# Editing a minibinder against YbhF

Target, the putative ABC transporter ATP-binding protein YbhF from Alphaproteobacteria (possibly one domain of it): MGLGGGYSFAERIDVTGLTVQKLGFSYGTKRALNGVSFDIARGDFCALLGPNGAGKSTLFGLLTRLFTSSEGSITVAGHDLSREPRAALAKIGVVFQQTTLDLDLTVRRNLFYFAALHGISGRDAAVRIDAALEKLDMLERADEVTRNLNGGHRRRTEIARSLIHAPEVLLLDEPTVGLDAAARRAITEHVHSLSQSENLTVLWATHLTDEIYPDDRLVILHRGQILADGITSDIAQDRPVADVFLDMTGTKS

Starting binder, 93 residues: NKKYLKKMIKKAMKKIVKLVRKAYKESGGLEKKIAKKIEKAARKGKPKRVIKLALKFIRKVPRSPSLKSALLGESLMLYLLVSALDPDYDDIN

This is the structural model for those sequences.
Amino acid sequence: MGLGGGYSFAERIDVTGLTVQKLGFSYGTKRALNGVSFDIARGDFCALLGPNGAGKSTLFGLLTRLFTSSEGSITVAGHDLSREPRAALAKIGVVFQQTTLDLDLTVRRNLFYFAALHGISGRDAAVRIDAALEKLDMLERADEVTRNLNGGHRRRTEIARSLIHAPEVLLLDEPTVGLDAAARRAITEHVHSLSQSENLTVLWATHLTDEIYPDDRLVILHRGQILADGITSDIAQDRPVADVFLDMTGTKS
Amino acid sequence: NKKYLKKMIKKAMKKIVKLVRKAYKESGGLEKKIAKKIEKAARKGKPKRVIKLALKFIRKVPRSPSLKSALLGESLMLYLLVSALDPDYDDIN
Repeated sequence: MGLGGGYSFAERIDVTGLTVQKLGFSYGTKRALNGVSFDIARGDFCALLGPNGAGKSTLFGLLTRLFTSSEGSITVAGHDLSREPRAALAKIGVVFQQTTLDLDLTVRRNLFYFAALHGISGRDAAVRIDAALEKLDMLERADEVTRNLNGGHRRRTEIARSLIHAPEVLLLDEPTVGLDAAARRAITEHVHSLSQSENLTVLWATHLTDEIYPDDRLVILHRGQILADGITSDIAQDRPVADVFLDMTGTKS
Repeated sequence: NKKYLKKMIKKAMKKIVKLVRKAYKESGGLEKKIAKKIEKAARKGKPKRVIKLALKFIRKVPRSPSLKSALLGESLMLYLLVSALDPDYDDIN
């Protein structure tokens, strides 16, 4: 006997960090998302794999409520995004593909400024900033001007910044694009570790299959639809993830 | 603190204008009217209008995924900055 719908629904909300149900969205007449459904258990790392143009950035616009839709629903850490937008958004950290740091400020100053936007100041902010930078191996660079950092260090700074207000869900949109192989590996490893150690629910949007570990939850998005959802090793079995991805999407590497 | 926030708002609007110009060029000049309105709103120091128009521009104009992501990121930063100065601001879409 499986769990009933009502009981399963209540327990699913308690154990999920992010739930997306039947989400749709169009840019005018162009359908960008078409009935997208998936959830991520609290503290889990979920890779959202899709080719460029699959709908990943549109989904991120909806998850951050920069866009709204009458089609479907989004729940973040138990808060319905449409009914409790401020409570839901308070639980979200976001790292976009392009840097949003102030390049003229030091690492520490960027993070103090961001803390202040969330009403966090003084000693409380200083403690949170040092802890976040330590987690991303950036504390020794805290007083460097951000413009002088390489791309990997800038990305670590953005990830640290996103943690200051203590989100429960971390959204990363193509976070390693443009970085060298060592920086990509290091950031991928750090965020996987953060998900585990901080009980942080992670949505990692990428088109790069080598960032996906065999035991990660994998969701494949193509042309605004979910093509696969499961544990990576179950979806790929004995094949490389890249080959399965190409077969499902018809995309040549 | 207020002076610094206003400086950062102006800086964020300039970043959005640069991204809009880039996306406008990539699209072959589509939605010229909205792009010009964004530039005008930024020149006049109207950050709430820049946010609204930028999000409208993102919805209508084809652009690369990286430019879409960049415009969304800078729009969120401007939203947070404006919200810090005006806590009653909640006008997205």

In the starting complex, binder helices 3 and 4 covered a hydrophobic patch formed by target Leu66, Phe67 and Phe96. Helix 4 also ran along the target loop from Gln97 to Thr100, while helix 1 met target Asp102, Asp104 and Tyr113.

All structures and outcomes here were computed, not measured. Each variant was built on the best design so far, called the baseline, and replaced it only by outranking it.

## 1. E74Y

Binder Glu74, in helix 4, only grazed target Thr99 and Thr100. Once the binder acquired E74Y, the complex was predicted to be far less stable. The variant could not be placed reliably on the target. Lost charge or added bulk may have been responsible, but the faint original contacts did not explain the drop.

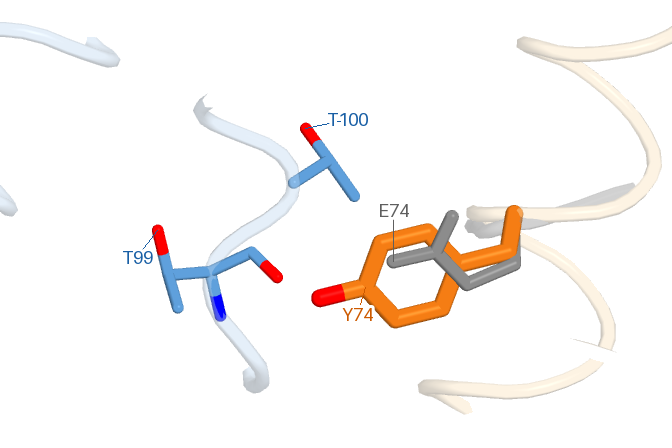
E74Y laid onto the earlier pose, with the old side chain gray, the new one orange and target Thr99 and Thr100 blue. Dashes in these pictures mark polar contacts in a single prediction; the discussion ignores those that don't recur across predictions.

## 2. I92P

Ile92, in the binder's C-terminal loop, rested on target Leu66. With I92P in place, predicted binding rose, and this became the baseline. Pro92 met both target Arg65 and Leu66, while binder Ala84, Asp90 and Asp91 gained packing against target Leu117, Arg86 and Arg65, respectively. Proline restricts the backbone, so it probably steadied the tail against this surface.

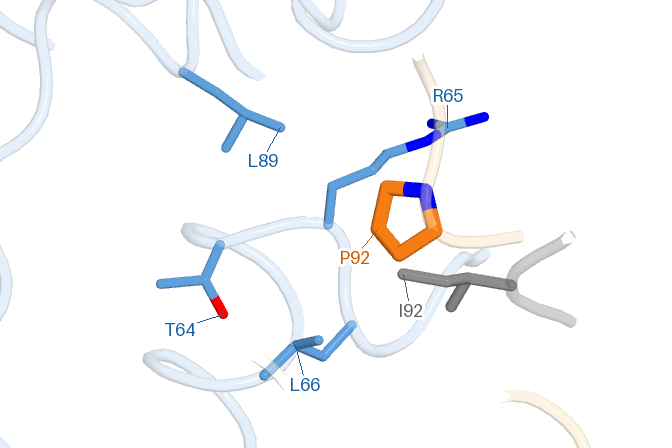
I92P beside target Thr64, Arg65, Leu66 and Leu89.

## 3. A70G

Binder Ala70, in helix 4, sat against target Gln98. The A70G variant was predicted to keep roughly the baseline's affinity and was not carried forward. Gly70 only brushed Gln98 and the tail lost its hold on target Arg65, but new contacts, including a hydrogen bond from binder Ser69 to target Asp173, may have compensated.

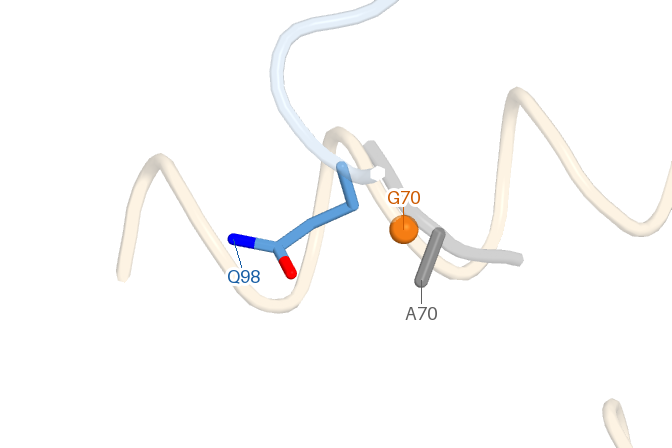
A70G next to target Gln98.

## 4. K15N and L80I

Binder Lys15, in helix 1, skimmed target Thr100, Leu101 and Asp102, while Leu80, in helix 4, leaned on target Leu117. The computed result for K15N with L80I was a regression from the baseline. Asn15 had no lasting contact. Ile80 still met Leu117, but binder Ala84 no longer did, and Asp91 lost its salt bridge to target Arg65. Either the lost charge near an acidic loop or the branching of isoleucine could have been the cause.

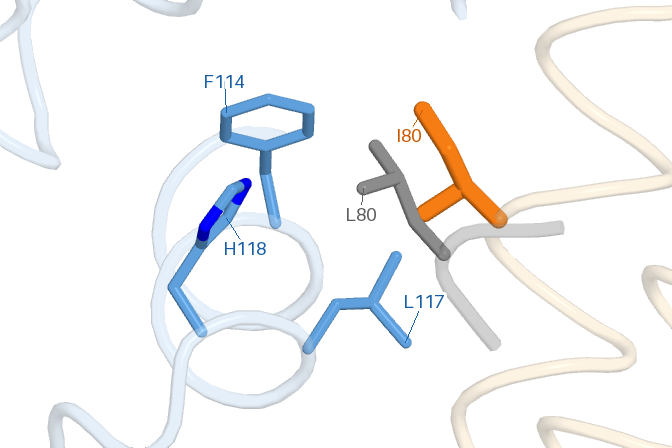
L80I with target Phe114, Leu117 and His118.

## 5. S69A

Binder Ser69, in helix 4, hydrogen-bonded to the backbone of target Gln97 and Gln98. Given S69A, the modelled complex was less stable. Ala69 made only glancing contact with that loop and target Asp173. Alanine is serine without the hydroxyl, so the missing hydrogen bonds were the likely cost.

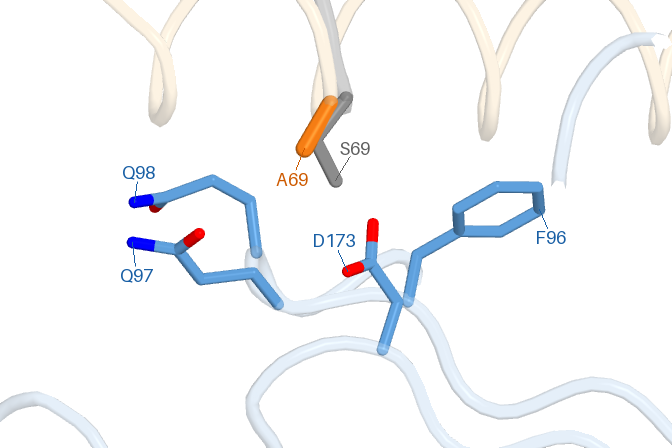
S69A among target Phe96, Gln97, Gln98 and Asp173.

## 6. L80A and A84G

Binder Leu80 and Ala84, a turn apart in helix 4, both pressed against target Leu117. With L80A and A84G in place, predicted binding fell steeply. No dependable pose emerged. Both edits removed nonpolar surface, and glycine may also have loosened the helix, though their effects were not separated.

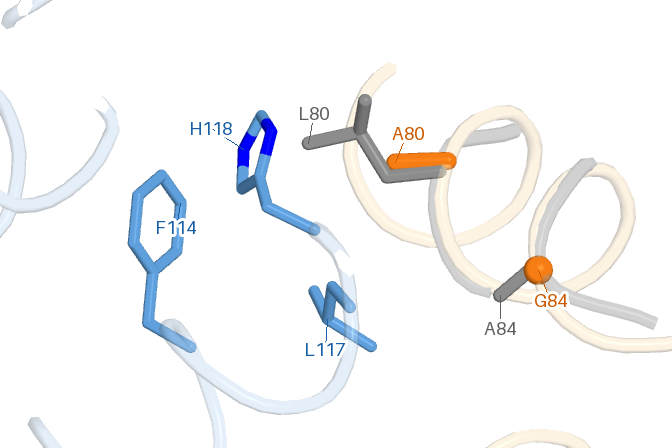
L80A and A84G laid onto the earlier pose, near target Phe114, Leu117 and His118.

## 7. E74L and A84V

In this baseline, binder Glu74 lay against target Thr100, and Ala84 against target Leu117. The variant with E74L and A84V was predicted to lose much of its affinity. Leu74 hardly reached Thr100, Val84 stayed on Leu117, and the tail lost contacts with target Arg65 and Arg86. Removing the acid may have hurt, as may valine's poorer fit in a helix.

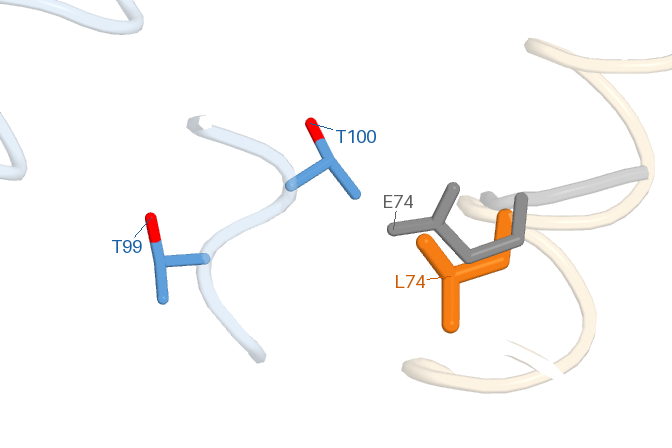
E74L beside target Thr99 and Thr100.

## 8. E74N

This edit swapped binder Glu74, still against target Thr100, for a shorter, neutral amide. E74N came out as a predicted step back from the baseline. Asn74 found no steady partner, and binder Ile58 and Leu72 came off target Phe67. Polarity alone seemed insufficient here; glutamate's charge or its preference for helices may have mattered.

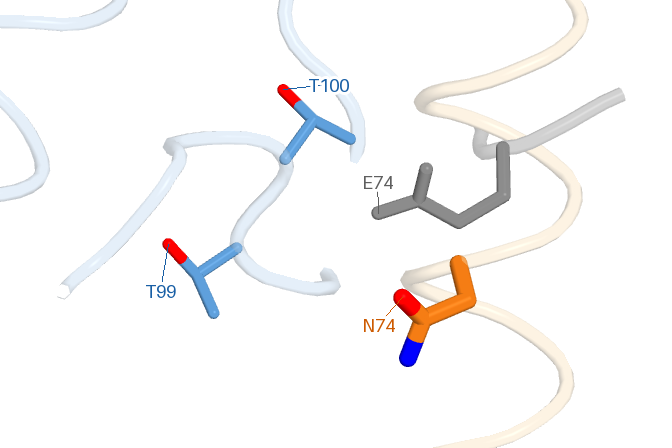
E74N near target Thr99 and Thr100.

## 9. L76I and D91Y

Binder Leu76, in helix 4, nestled among target Leu66, Val94 and Phe96, and Asp91, in the tail, formed a salt bridge with target Arg65. After L76I and D91Y, the complex was expected to be much less stable. Ile76 met target Thr64 and Phe96, while Tyr91 lay on Arg65 and Leu66, which binder Pro92 no longer packed against. The lost salt bridge and the altered hydrophobic fit were both plausible causes.

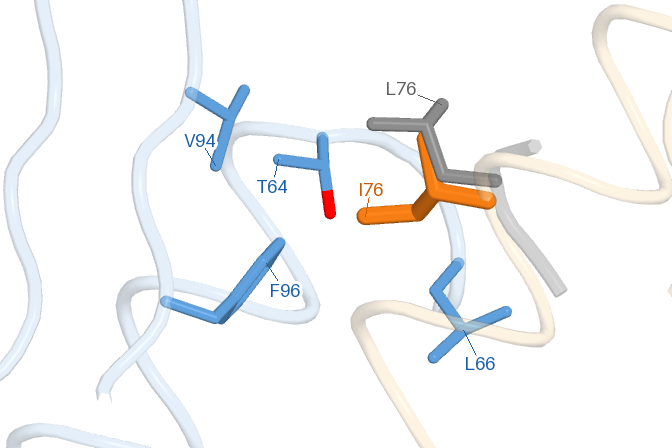
L76I among target Thr64, Leu66, Val94 and Phe96.

## 10. S83Q

Binder Ser83, late in helix 4, was in faint contact with target Arg86. With S83Q in place, predicted binding stayed about level, so the baseline stood. Gln83 packed against Arg86, but binder Asp90 lost that contact and Asp91 lost its bridge to target Arg65. The gain and losses appeared to cancel.

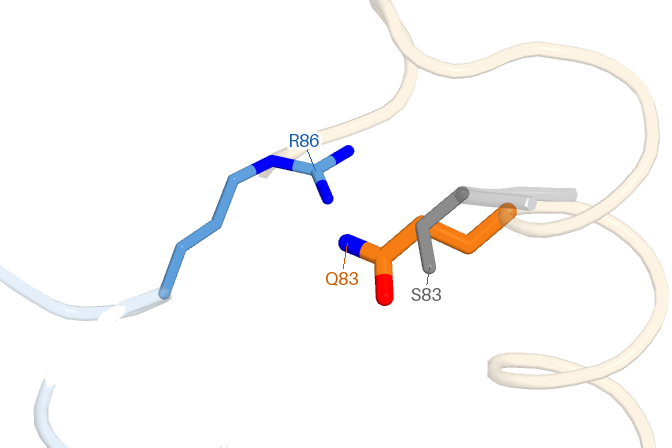
S83Q next to target Arg86.

## 11. P87Y

Binder Pro87, in the loop after helix 4, hydrogen-bonded through its backbone to target Arg86. The P87Y variant was predicted to lose a great deal of affinity. Its placement was too uncertain to assign contacts. Proline may have set the turn that presented the backbone and tail to the target.

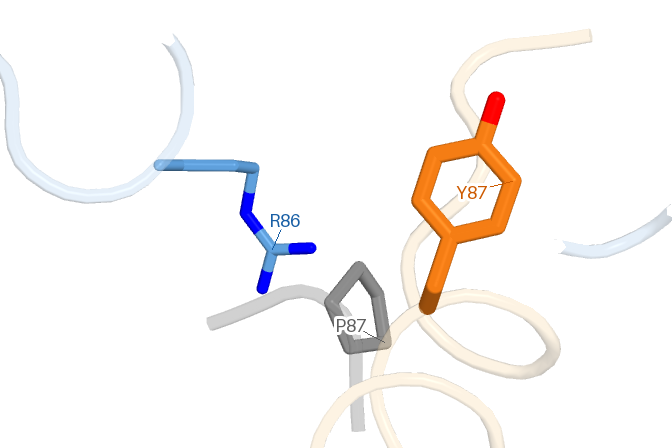
P87Y laid onto the earlier pose, beside target Arg86.

## 12. S75F

Binder Ser75, in helix 4, just reached target Leu66. The computed verdict on S75F was a large regression. No convincing bound arrangement was found. A phenyl ring may not have fitted here, since a lightly contacting residue can still sit in a tight space.

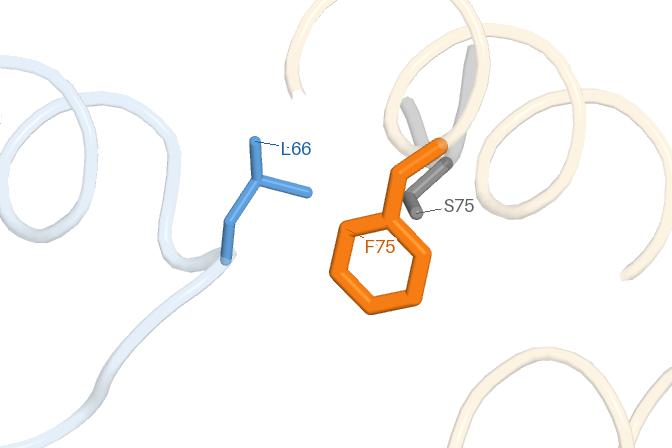
S75F near target Leu66.

## 13. L5A

Binder Leu5, in helix 1, made only slight contact with target Leu117 in this baseline. When the binder took on L5A, the modelled complex became less stable. Ala5 still grazed Leu117, but the binder shifted, taking Ile58 and Arg59 off target Phe67. The local contact did not explain this; leucine perhaps helped hold the binder's helices in position.

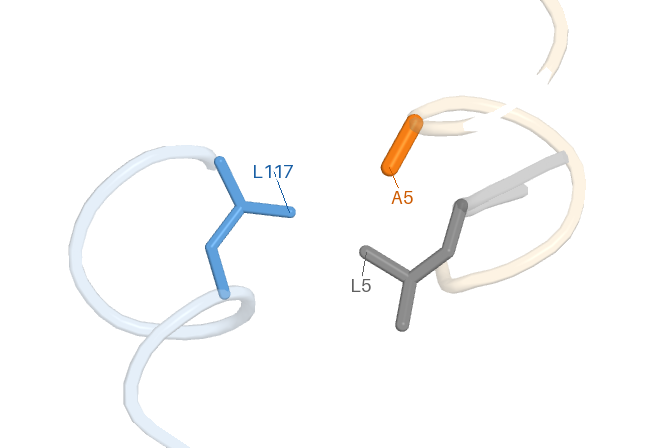
L5A beside target Leu117.

## 14. L81E

Binder Leu81, in helix 4, rested against target Tyr113 and Leu117. With L81E in place, predicted binding rose sharply, giving a new baseline. Glu81 kept both contacts and added a hydrogen bond to Tyr113, while binder Leu80 gained packing with target Phe114. Glutamate probably suited this spot because its methylenes could pack while its carboxylate engaged the tyrosine hydroxyl.

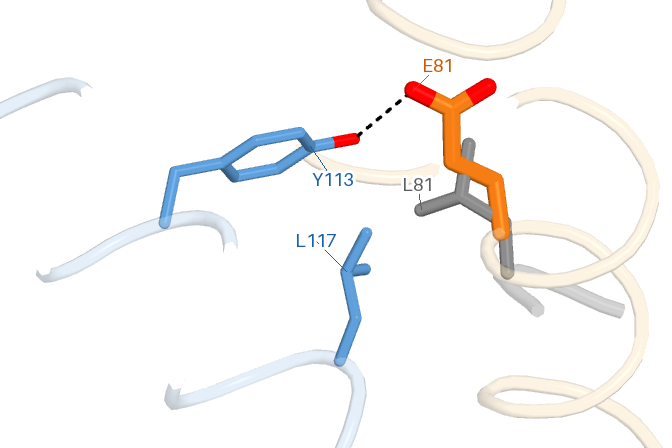
L81E with target Tyr113 and Leu117.

## 15. E74N

E74N was now applied to the baseline carrying I92P and L81E, where binder Glu74 lightly touched target Thr99 and Thr100. The variant was predicted to lose affinity heavily. Asn74 again had no stable contact, the pose moved, and binder Tyr4 and Lys11 lost their links to target Tyr113 and Asp102. Glu74's contribution was probably indirect, through the fold or longer-range electrostatics.

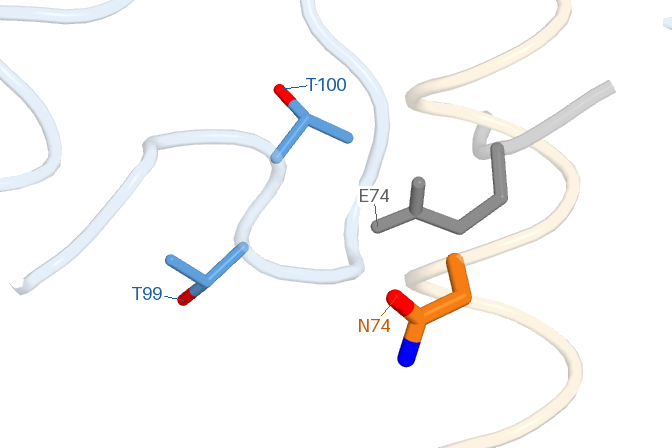
E74N with target Thr99 and Thr100.

## 16. A12R and L76Y

Binder Ala12, in helix 1, had no consistent target contact, while Leu76 sat among target Leu66, Val94 and Phe96. A12R with L76Y registered as a predicted improvement, and both joined the baseline. Arg12 only brushed target Thr100 and Tyr113. Tyr76 kept leucine's partners and added target Thr64. The ring may have filled the patch more fully, but neither edit was tested alone.

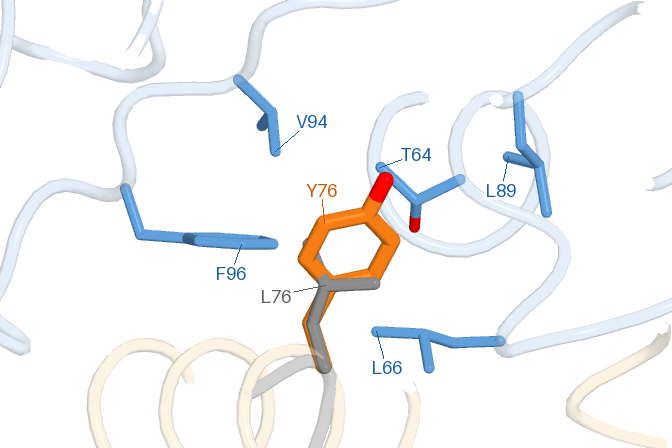
L76Y among target Thr64, Leu66, Leu89, Val94 and Phe96.

## 17. G73A

Binder Gly73, in helix 4, scarcely met target Phe96 and Thr100. Carrying G73A, the complex was predicted to be about as stable as before, and the edit was not kept. Ala73 packed against Phe96, but binder Ser66 and Ser69 lost contacts along target Gln97 and Gln98, which may have offset the gain.

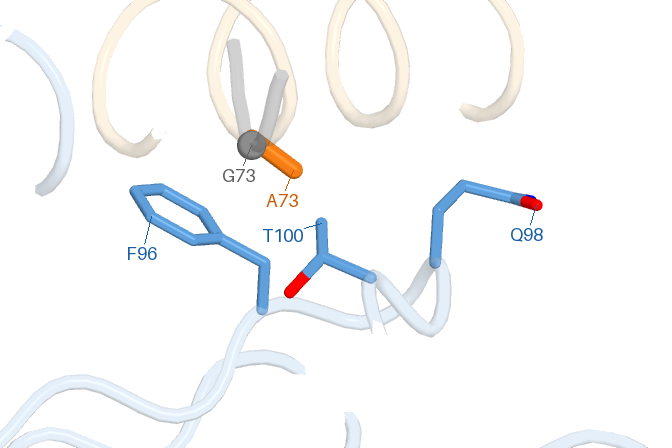
G73A beside target Phe96, Gln98 and Thr100.

## The best design and what the target wants

The best design carried A12R, L76Y, L81E and I92P. It ranked far above the start, and its interface was predicted with confidence.

Final sequence: NKKYLKKMIKKRMKKIVKLVRKAYKESGGLEKKIAKKIEKAARKGKPKRVIKLALKFIRKVPRSPSLKSALLGESYMLYLEVSALDPDYDDPN

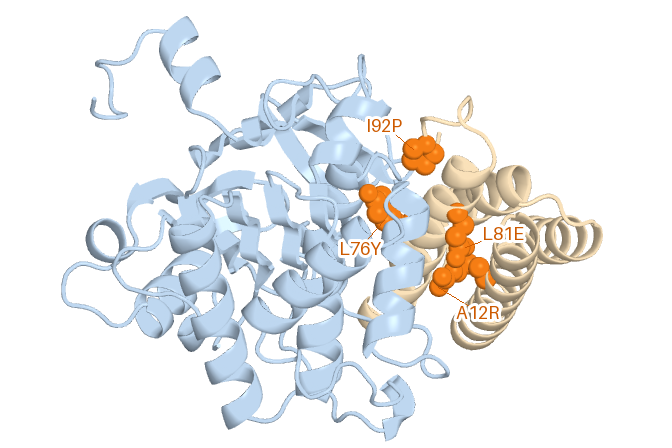
The whole final complex, with the target pale blue, the binder pale orange and the side chains that differ from the start as orange spheres.

The predictions favored an interface centered on binder helix 4. It did best with a hydroxyl at 69 for the backbone of target Gln97 and Gln98, and a large side chain at 76 for target Leu66, Val94 and Phe96 (tyrosine, tested only alongside Arg12). Further along, the favored set was nonpolar Leu80 and Ala84 against target Phe114 and Leu117, with glutamate at 81 to pack against and hydrogen-bond to target Tyr113. In the tail, the predictions preferred prolines at 87 and 92, near target Arg86, Arg65 and Leu66, and the best design retained Asp91 opposite Arg65.

They argued against replacing binder Glu74, trimming Leu5 or putting a bulky ring at 75, however slight those residues' contacts looked. Shrinking 80 and 84 together also fared poorly, as did every pair that put isoleucine or valine into helix 4, although those edits were never isolated. Binder positions 70, 73 and 83 tolerated the modest edits tried, with no predicted gain.